A nanobody against a Deltaproteobacteria OB-fold protein

The target was the OB-fold nucleic acid binding domain-containing protein from a Deltaproteobacteria bacterium.

Target sequence: MARFRLKGKVVRFDKKSDKKLAMVVMKDSENQRHIPVWTPMFSDKVSLFEFLEAWENNTQVQVEGWLNIQPDGRIMLRAYRVDIESHFPHFVD

Starting nanobody, numbered sequentially along the chain: QVQLQESGGGLVQPGGSLRLSCAASGSLSGFILAGWYRQAPGKQREQVATILRKGSAFYADSVKGRFTISRDNAKNTVYLQMNSLKPEDTAVYYCNAEFLPSRSKYYDSWGQGTQVTVSS

Structure prediction before any mutation:
Amino acid sequence: MARFRLKGKVVRFDKKSDKKLAMVVMKDSENQRHIPVWTPMFSDKVSLFEFLEAWENNTQVQVEGWLNIQPDGRIMLRAYRVDIESHFPHFVD
Amino acid sequence: QVQLQESGGGLVQPGGSLRLSCAASGSLSGFILAGWYRQAPGKQREQVATILRKGSAFYADSVKGRFTISRDNAKNTVYLQMNSLKPEDTAVYYCNAEFLPSRSKYYDSWGQGTQVTVSS
């Protein structure tokens, strides 16, 4: 199963009512592209609330997740882990 | 669980203003986010405005510059100030707040809605 890693800042979110997933738009720190990432509202390793906390504190996050191919052929990025970069000087692969 | 009740809806002419209130039955000090959604007939419910724990706010593009979300923790109330109202703002407006009262428990609460009608 294909995975992705993304480092950047949250610039927008969209929480649909009655959905268990929210969409977070991230600005990639390397190329400034706006990339939609889907997250569970709450799970044991990732939630919308970590993304929103980082947004409110103007801090970067590192996101890991799965590339999911939808029935219509579009690629959906779905997070399974988020780490907030507060005062840590580097990430380790 | 905290219960939410909206008030302040009504009929207003285009260009007018309304202030919606969302009163909580308990403390809002534990919320993660609170906000307003709206639903027009035949459409999906959409996010209007959200306020975070530290006071940062997010708005739908269609309402930016016209609507302001705020809260008063002493009164356990979230407000939506709606200025320069347009017929497109006609909808039932719902208050929502999301809570994590313990590390293993998440829930949200919804109000029952208040009607806003913008018409000549």

All structures and binding outcomes described here were computed, and none were measured.

The first trial concerned L33Y and A57I, and predicted binding held about level. In CDR1, leucine had rested against target F49, whereas the larger tyrosine lay against target F13 and K15. Position 57 in CDR2 made no lasting contact in either form. The tyrosine seems to have exchanged one packing site for another of similar worth, and the starting design remained the running best.

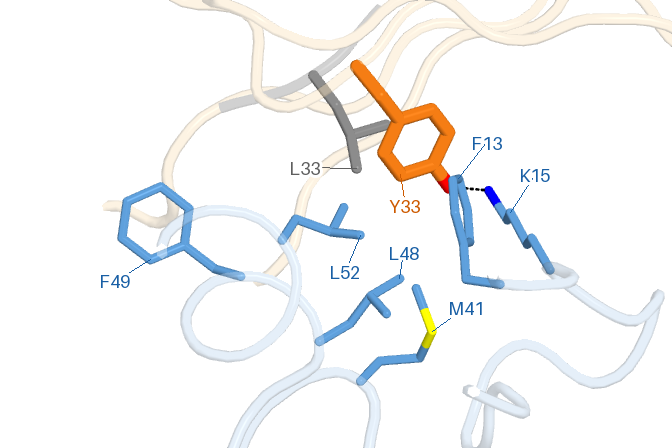
L33Y near target F13, K15 and F49, with the old side chain in gray, the new one in orange and target residues in blue. Dashes in these pictures mark polar contacts in a single prediction; the discussion ignores those that don't recur across predictions.

When the binder took on N96Q and R103V in the second trial, its predicted engagement was impaired. In CDR3, N96 had hydrogen-bonded to target K15, and R103 had only grazed target F42. The variant could not be placed reliably and was dropped. A longer amide may have misaligned the hydrogen bond, but the two mutations were not tested separately.

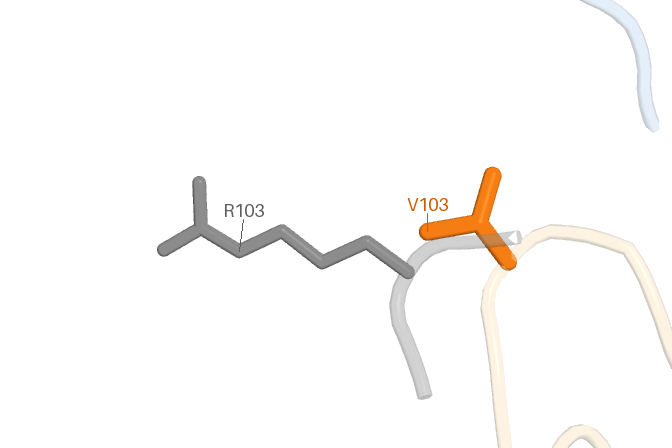
R103V, with no target residue near enough to be drawn.

With F58D, N96L and R103K, the binder of the third trial was expected to bind less avidly. Aspartate replaced a CDR2 ring that had lain against target R12, F13 and W55, and leucine could not reproduce the hydrogen bond from binder N96 to target K15. Lysine conserved the charge at 103. Either of the first two losses could have mattered, but no dependable complex emerged, and the set was discarded.

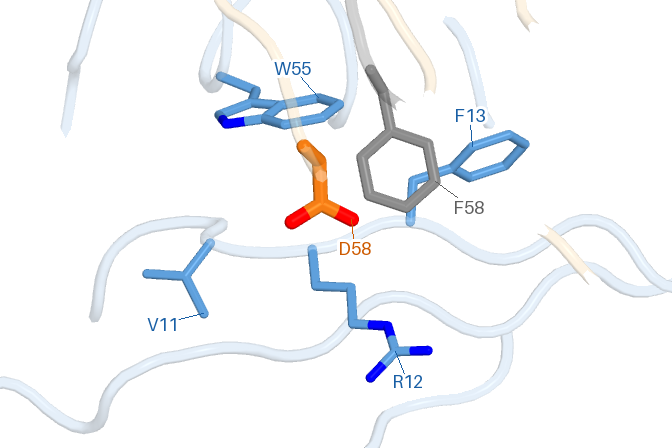
F58D beside target R12, F13 and W55.

The fourth trial, S56K with A57P, gave approximate parity in predicted affinity. Lysine gave up the serine's side-chain hydrogen bond to target E56, but kept the backbone bond and lay along target W55 and E56. Proline, like alanine, stayed out of steady contact. Added packing may have offset the lost bond, and neither CDR2 mutation was retained.

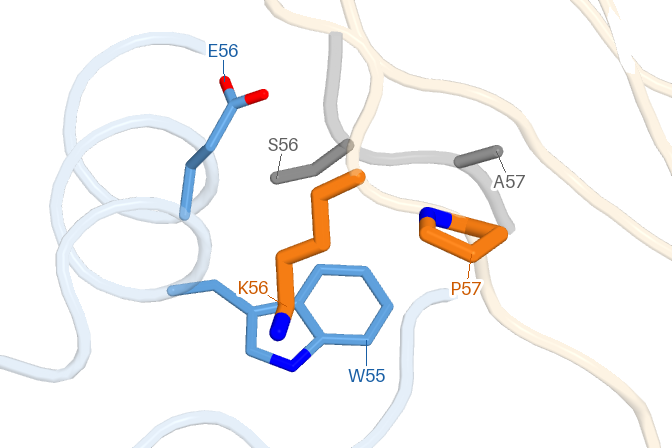
S56K and A57P with target W55 and E56.

Computationally, the binder carrying G30R in the fifth trial bound more favorably than the running best. Neither residue at this CDR1 position made a steady contact, so direct interactions did not explain the gain. Elsewhere, binder I32 moved from target F49 to target L52, and binder Q47 and E98 reached target F13, while binder Y37 and T50 lost contacts. Replacing a flexible glycine may have altered how the loop sat. G30R was carried forward.

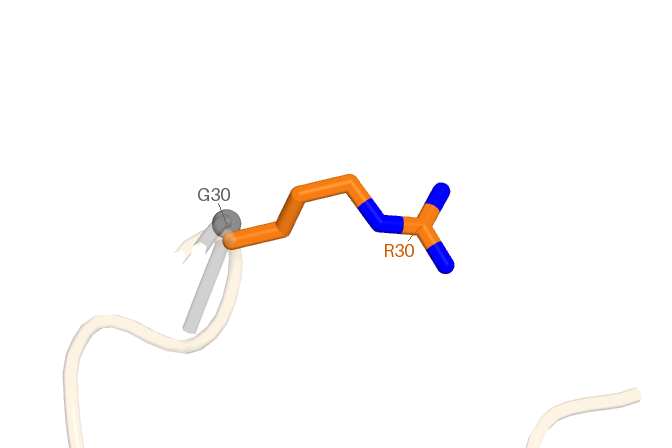
G30R, with the old binder laid onto the new pose and no target residue near enough to be drawn.

The sixth trial concerned K54V and K105V, and predicted binding worsened. K54 in CDR2 had lain against target E56, with a backbone hydrogen bond to it and another hydrogen bond to target N57. K105 in CDR3 had merely brushed target F42. The loss of reach and polarity at 54 is the likelier cause, although the variant's placement was too uncertain to show this. Both lysines stayed.

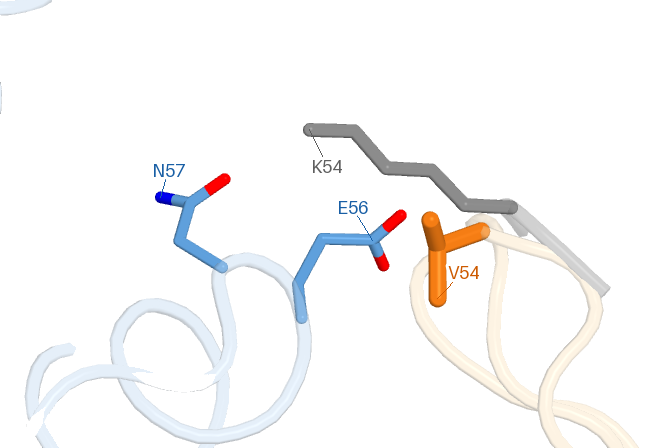
K54V laid onto the earlier design's pose, beside target E56 and N57.

Once the binder took on Y106M in the seventh trial, its modelled engagement weakened. This CDR3 tyrosine had hydrogen-bonded to target K15 while pressing against target M41 and F42. The variant had no well-defined binding position. Methionine is hydrophobic but offers neither a flat ring nor a hydroxyl, suggesting that one or both mattered, and tyrosine was kept.

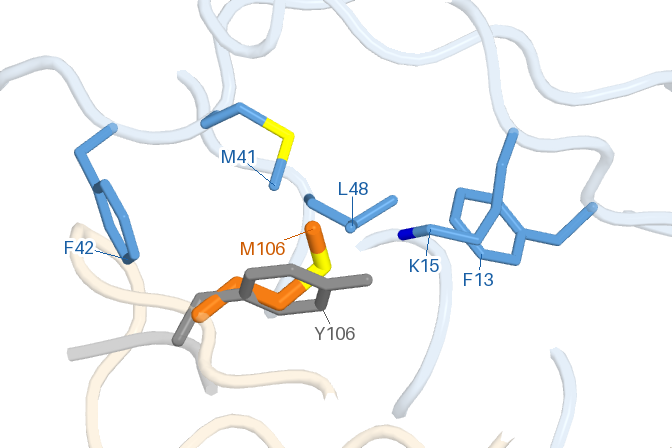
Y106M laid onto the earlier design's pose, near target K15, M41 and F42.

With F58R, in the eighth trial, the binder was predicted to bind far less avidly. In the running best, this phenylalanine lay against target R12. Arginine would bring a second positive charge to that spot, so repulsion is a plausible explanation, though there was no trustworthy structure to confirm it. The mutation was rejected.

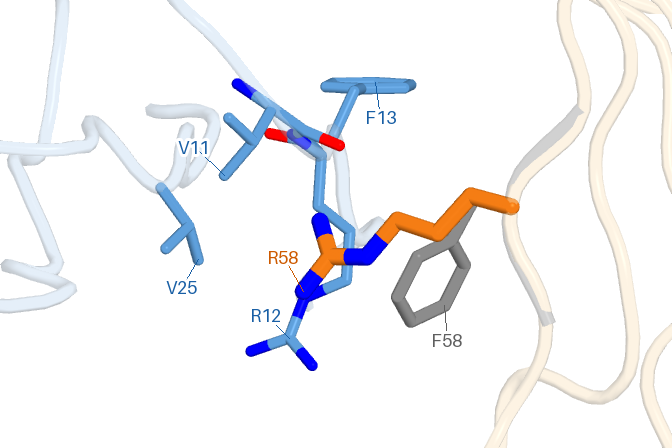
F58R laid onto the earlier design's pose, near target R12 and F13.

The ninth trial, R53G, gave a large loss in predicted affinity. The CDR2 arginine had rested against target E56 and formed a salt bridge with it. Glycine removed the whole side chain and may also have loosened the loop, either of which could explain why the variant found no convincing placement. Arginine remained.

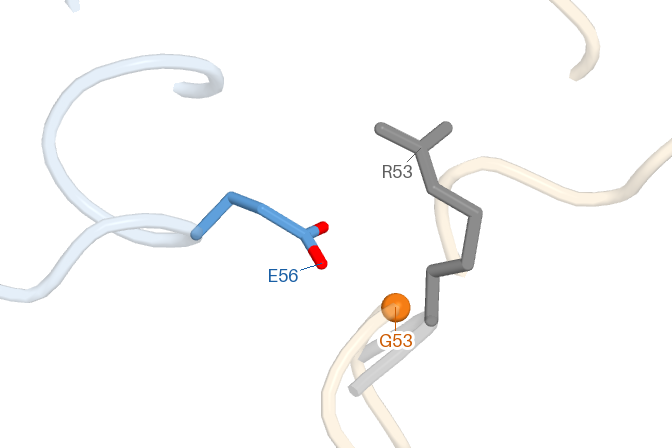
R53G laid onto the earlier design's pose, opposite target E56.

In the computations for the tenth trial, the binder carrying L33Y, K105L and Y106V compared unfavorably with the running best. Binder L33 now sat among target F13, L52 and W55, where tyrosine may have fitted less easily than in the first trial. Valine removed the ring and hydroxyl at 106, where a substitution had already proved costly, while position 105 had little contact to lose. The complex was poorly defined, and none of the three was kept.

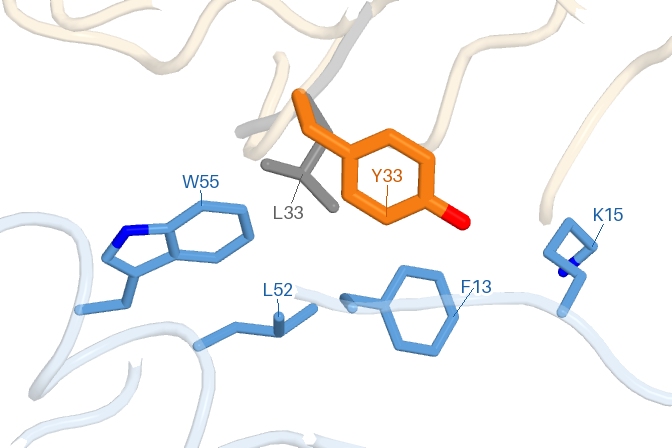
L33Y laid onto the earlier design's pose, among target F13, K15, L52 and W55.

The eleventh trial concerned E98Q, and predicted binding worsened sharply. The CDR3 glutamate had lain against target F13, a contact that does not explain such sensitivity to an amide of nearly the same size. The variant could not be positioned with confidence. Attraction to nearby target K15 may have been at stake, and the negative charge was retained.

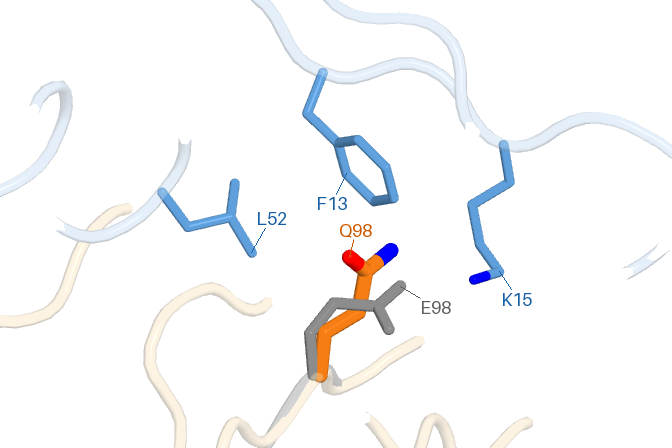
E98Q laid onto the earlier design's pose, near target F13, K15 and L52.

When the binder took on I32L, S56N and F58T in the twelfth trial, its predicted engagement was enhanced. The binder shifted on the target. L32 reached target F49 and E53 as well as target L52, which isoleucine had already touched, and N56 met target W55 where serine had been out of contact. Binder T58 kept the contact with target R12, added target F13 and hydrogen-bonded to its backbone. An aromatic ring was therefore dispensable at 58 in this setting, perhaps because a small neutral hydroxyl could approach the main chain. All three mutations were carried forward, with the credit shared.

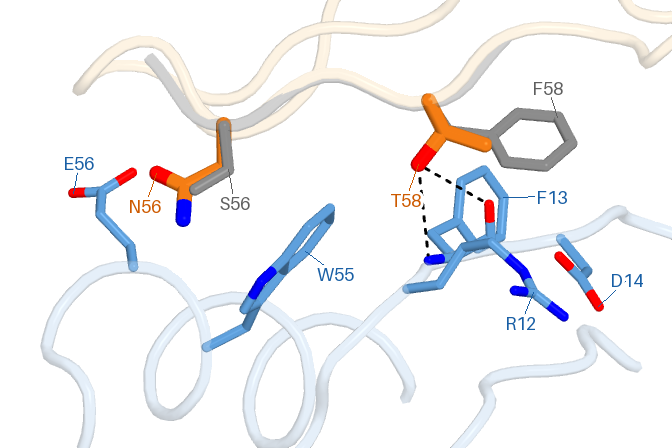
F58T and S56N near target R12, F13 and W55, with the old binder laid onto the new pose.

With F99R and D108E, the binder of the thirteenth trial was expected to bind more avidly. Position 99 only skimmed target F49 before and after, and neither acid at 108 held a steady contact. Binder N56 gained contact with target E56, while binder T58 lost target R12. These small changes did not account for the improvement. Both CDR3 mutations joined the running best.

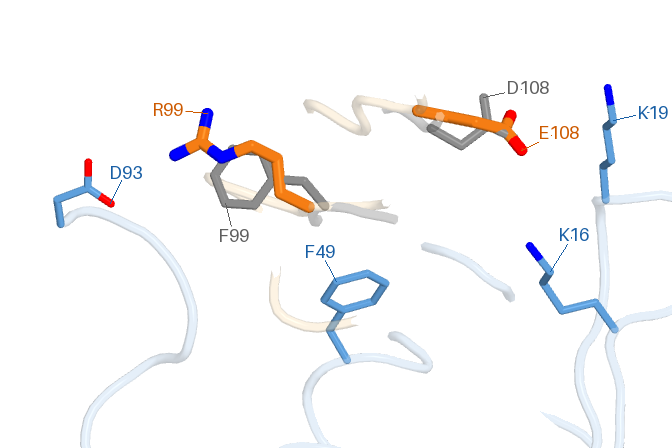
F99R and D108E with target K16, K19, F49 and D93.

The fourteenth trial, K54L, gave a loss in predicted affinity. Leucine preserved the packing and backbone hydrogen bond with target E56 but lost the hydrogen bond to target N57, and binder N56 slipped off target E56. As with the earlier valine, the result suggests that lysine's charged tip suited this polar, acidic patch better than a hydrocarbon did. Lysine stayed.

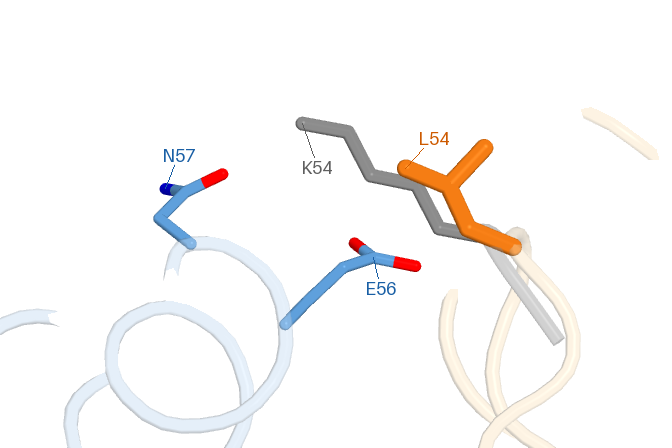
K54L beside target E56 and N57.

Computationally, the binder carrying L100F and Y107E in the fifteenth trial compared favorably with the running best. In CDR3, leucine had touched target F42 and F49, whereas phenylalanine lay against target L48 and F49 and made a main-chain hydrogen bond with target V92. Position 107 had no steady partner in either form. Binder R103 gained a main-chain bond with target S43 and contact with target V46, and binder R30 reached target V92. The ring may have reseated the loop, although an indirect contribution from E107 cannot be excluded. Both mutations were adopted.

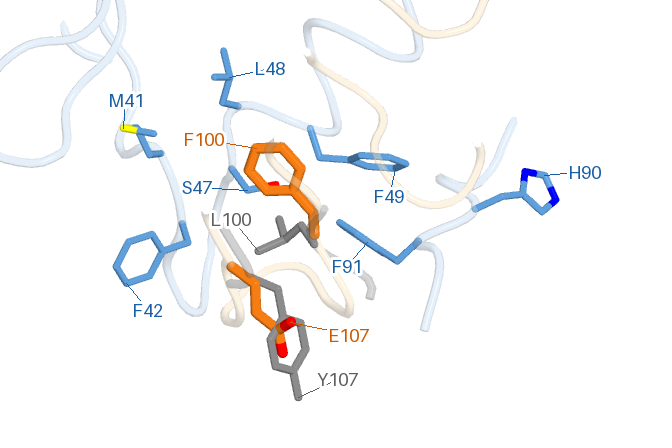
L100F and Y107E with target F42, L48, F49 and F91.

The sixteenth trial concerned L52F and R103M, and predicted binding worsened greatly. Phenylalanine in CDR2 kept the leucine's partners, target L52, W55 and E56. Binder R103, however, had stretched along target D44, K45, V46 and F91, bonded to the backbone of target S43 and formed a salt bridge with target E50. Methionine touched only target F49. Losing that network probably explains much of the decline, and the pair was rejected.

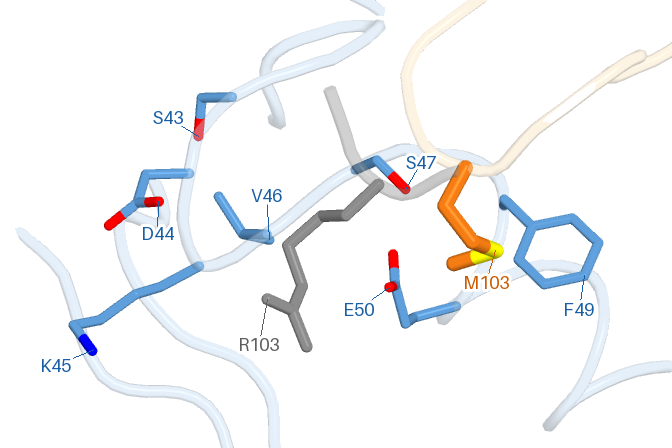
R103M beside target S43 through S47, F49 and E50.

When the binder took on F100L, S104G and K105G in the seventeenth trial, its modelled engagement was severely impaired. Leucine still reached target L48 and F49, along with F42, but the binder shifted and the main-chain bond to target V92 disappeared. The glycines gave up contact with target S43 and a glancing touch on target F42. A smaller anchor and a more flexible CDR3 may both have contributed, and the running best was unchanged.

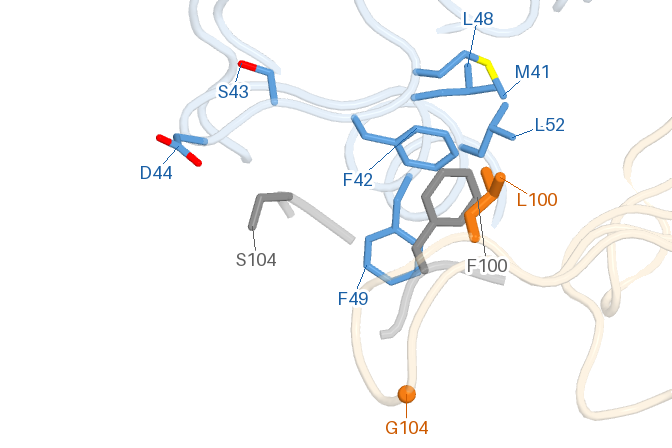
F100L and S104G near target F42, S43, L48 and F49.

With L33T, R99Y and S104N, the binder of the eighteenth trial was predicted to bind far less avidly. L33 had nestled against target F13 and L52, whereas the shorter, more polar threonine scarcely reached the latter. Binder R99 by now hydrogen-bonded to the backbone of target V92, and tyrosine made no lasting contact. Asparagine preserved the serine's contact with target S43, leaving the first two mutations as the likelier causes. None was kept.

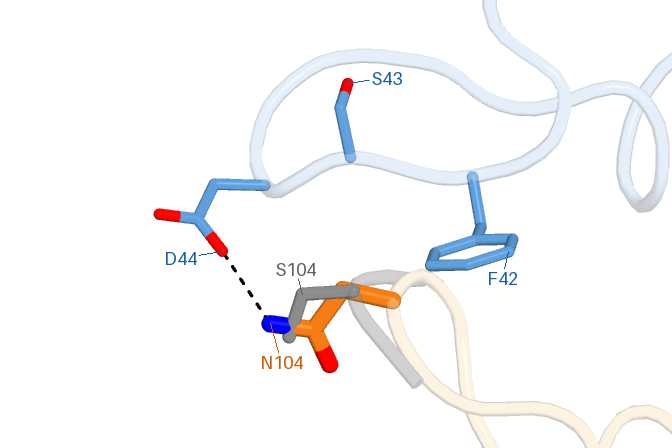
S104N beside target F42, S43 and D44.

The best design overall came from the fifteenth trial and was predicted to bind far better than the start, in a confidently modelled complex. It carried G30R, I32L, S56N, F58T, F99R, L100F, Y107E and D108E.

Final sequence: QVQLQESGGGLVQPGGSLRLSCAASGSLSRFLLAGWYRQAPGKQREQVATILRKGNATYADSVKGRFTISRDNAKNTVYLQMNSLKPEDTAVYYCNAERFPSRSKYEESWGQGTQVTVSS

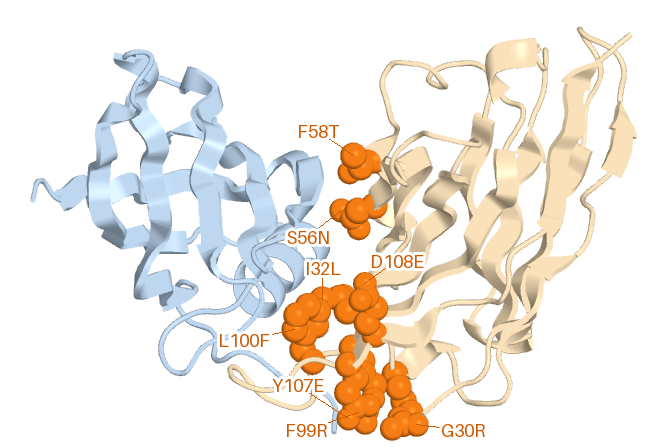
The whole final complex, with the target in pale blue, the binder in pale orange and side chains that differ from the start as orange spheres.

The predictions favored a binder that covered the hydrophobic target residues F13, L48, F49, L52 and W55. Leucines at binder positions 32, 33 and 52 and phenylalanine at 100 served this purpose, while tyrosine at 106 covered target M41 and F42. Around them, the favored side chains were long and complementary in charge: binder R53 and K54 at target E56 and N57, binder R103 at target E50, and binder E98 and E108 at target K16. Hydrogen bonds to the target's backbone completed the interface, from binder Q47 and T58 to target D14 and F13, and from CDR3 to target S43 and V92. Arginine was also preferred to glycine at binder position 30.

Single mutations in the binder argued against removing the side chain at 53, neutralizing 98, or placing leucine at 54, arginine at 58 or methionine at 106. With less certainty, because the mutations came in groups, the predictions also disfavored a small polar residue at 33, replacement of the arginines at 99 and 103, and glycines at 104 and 105.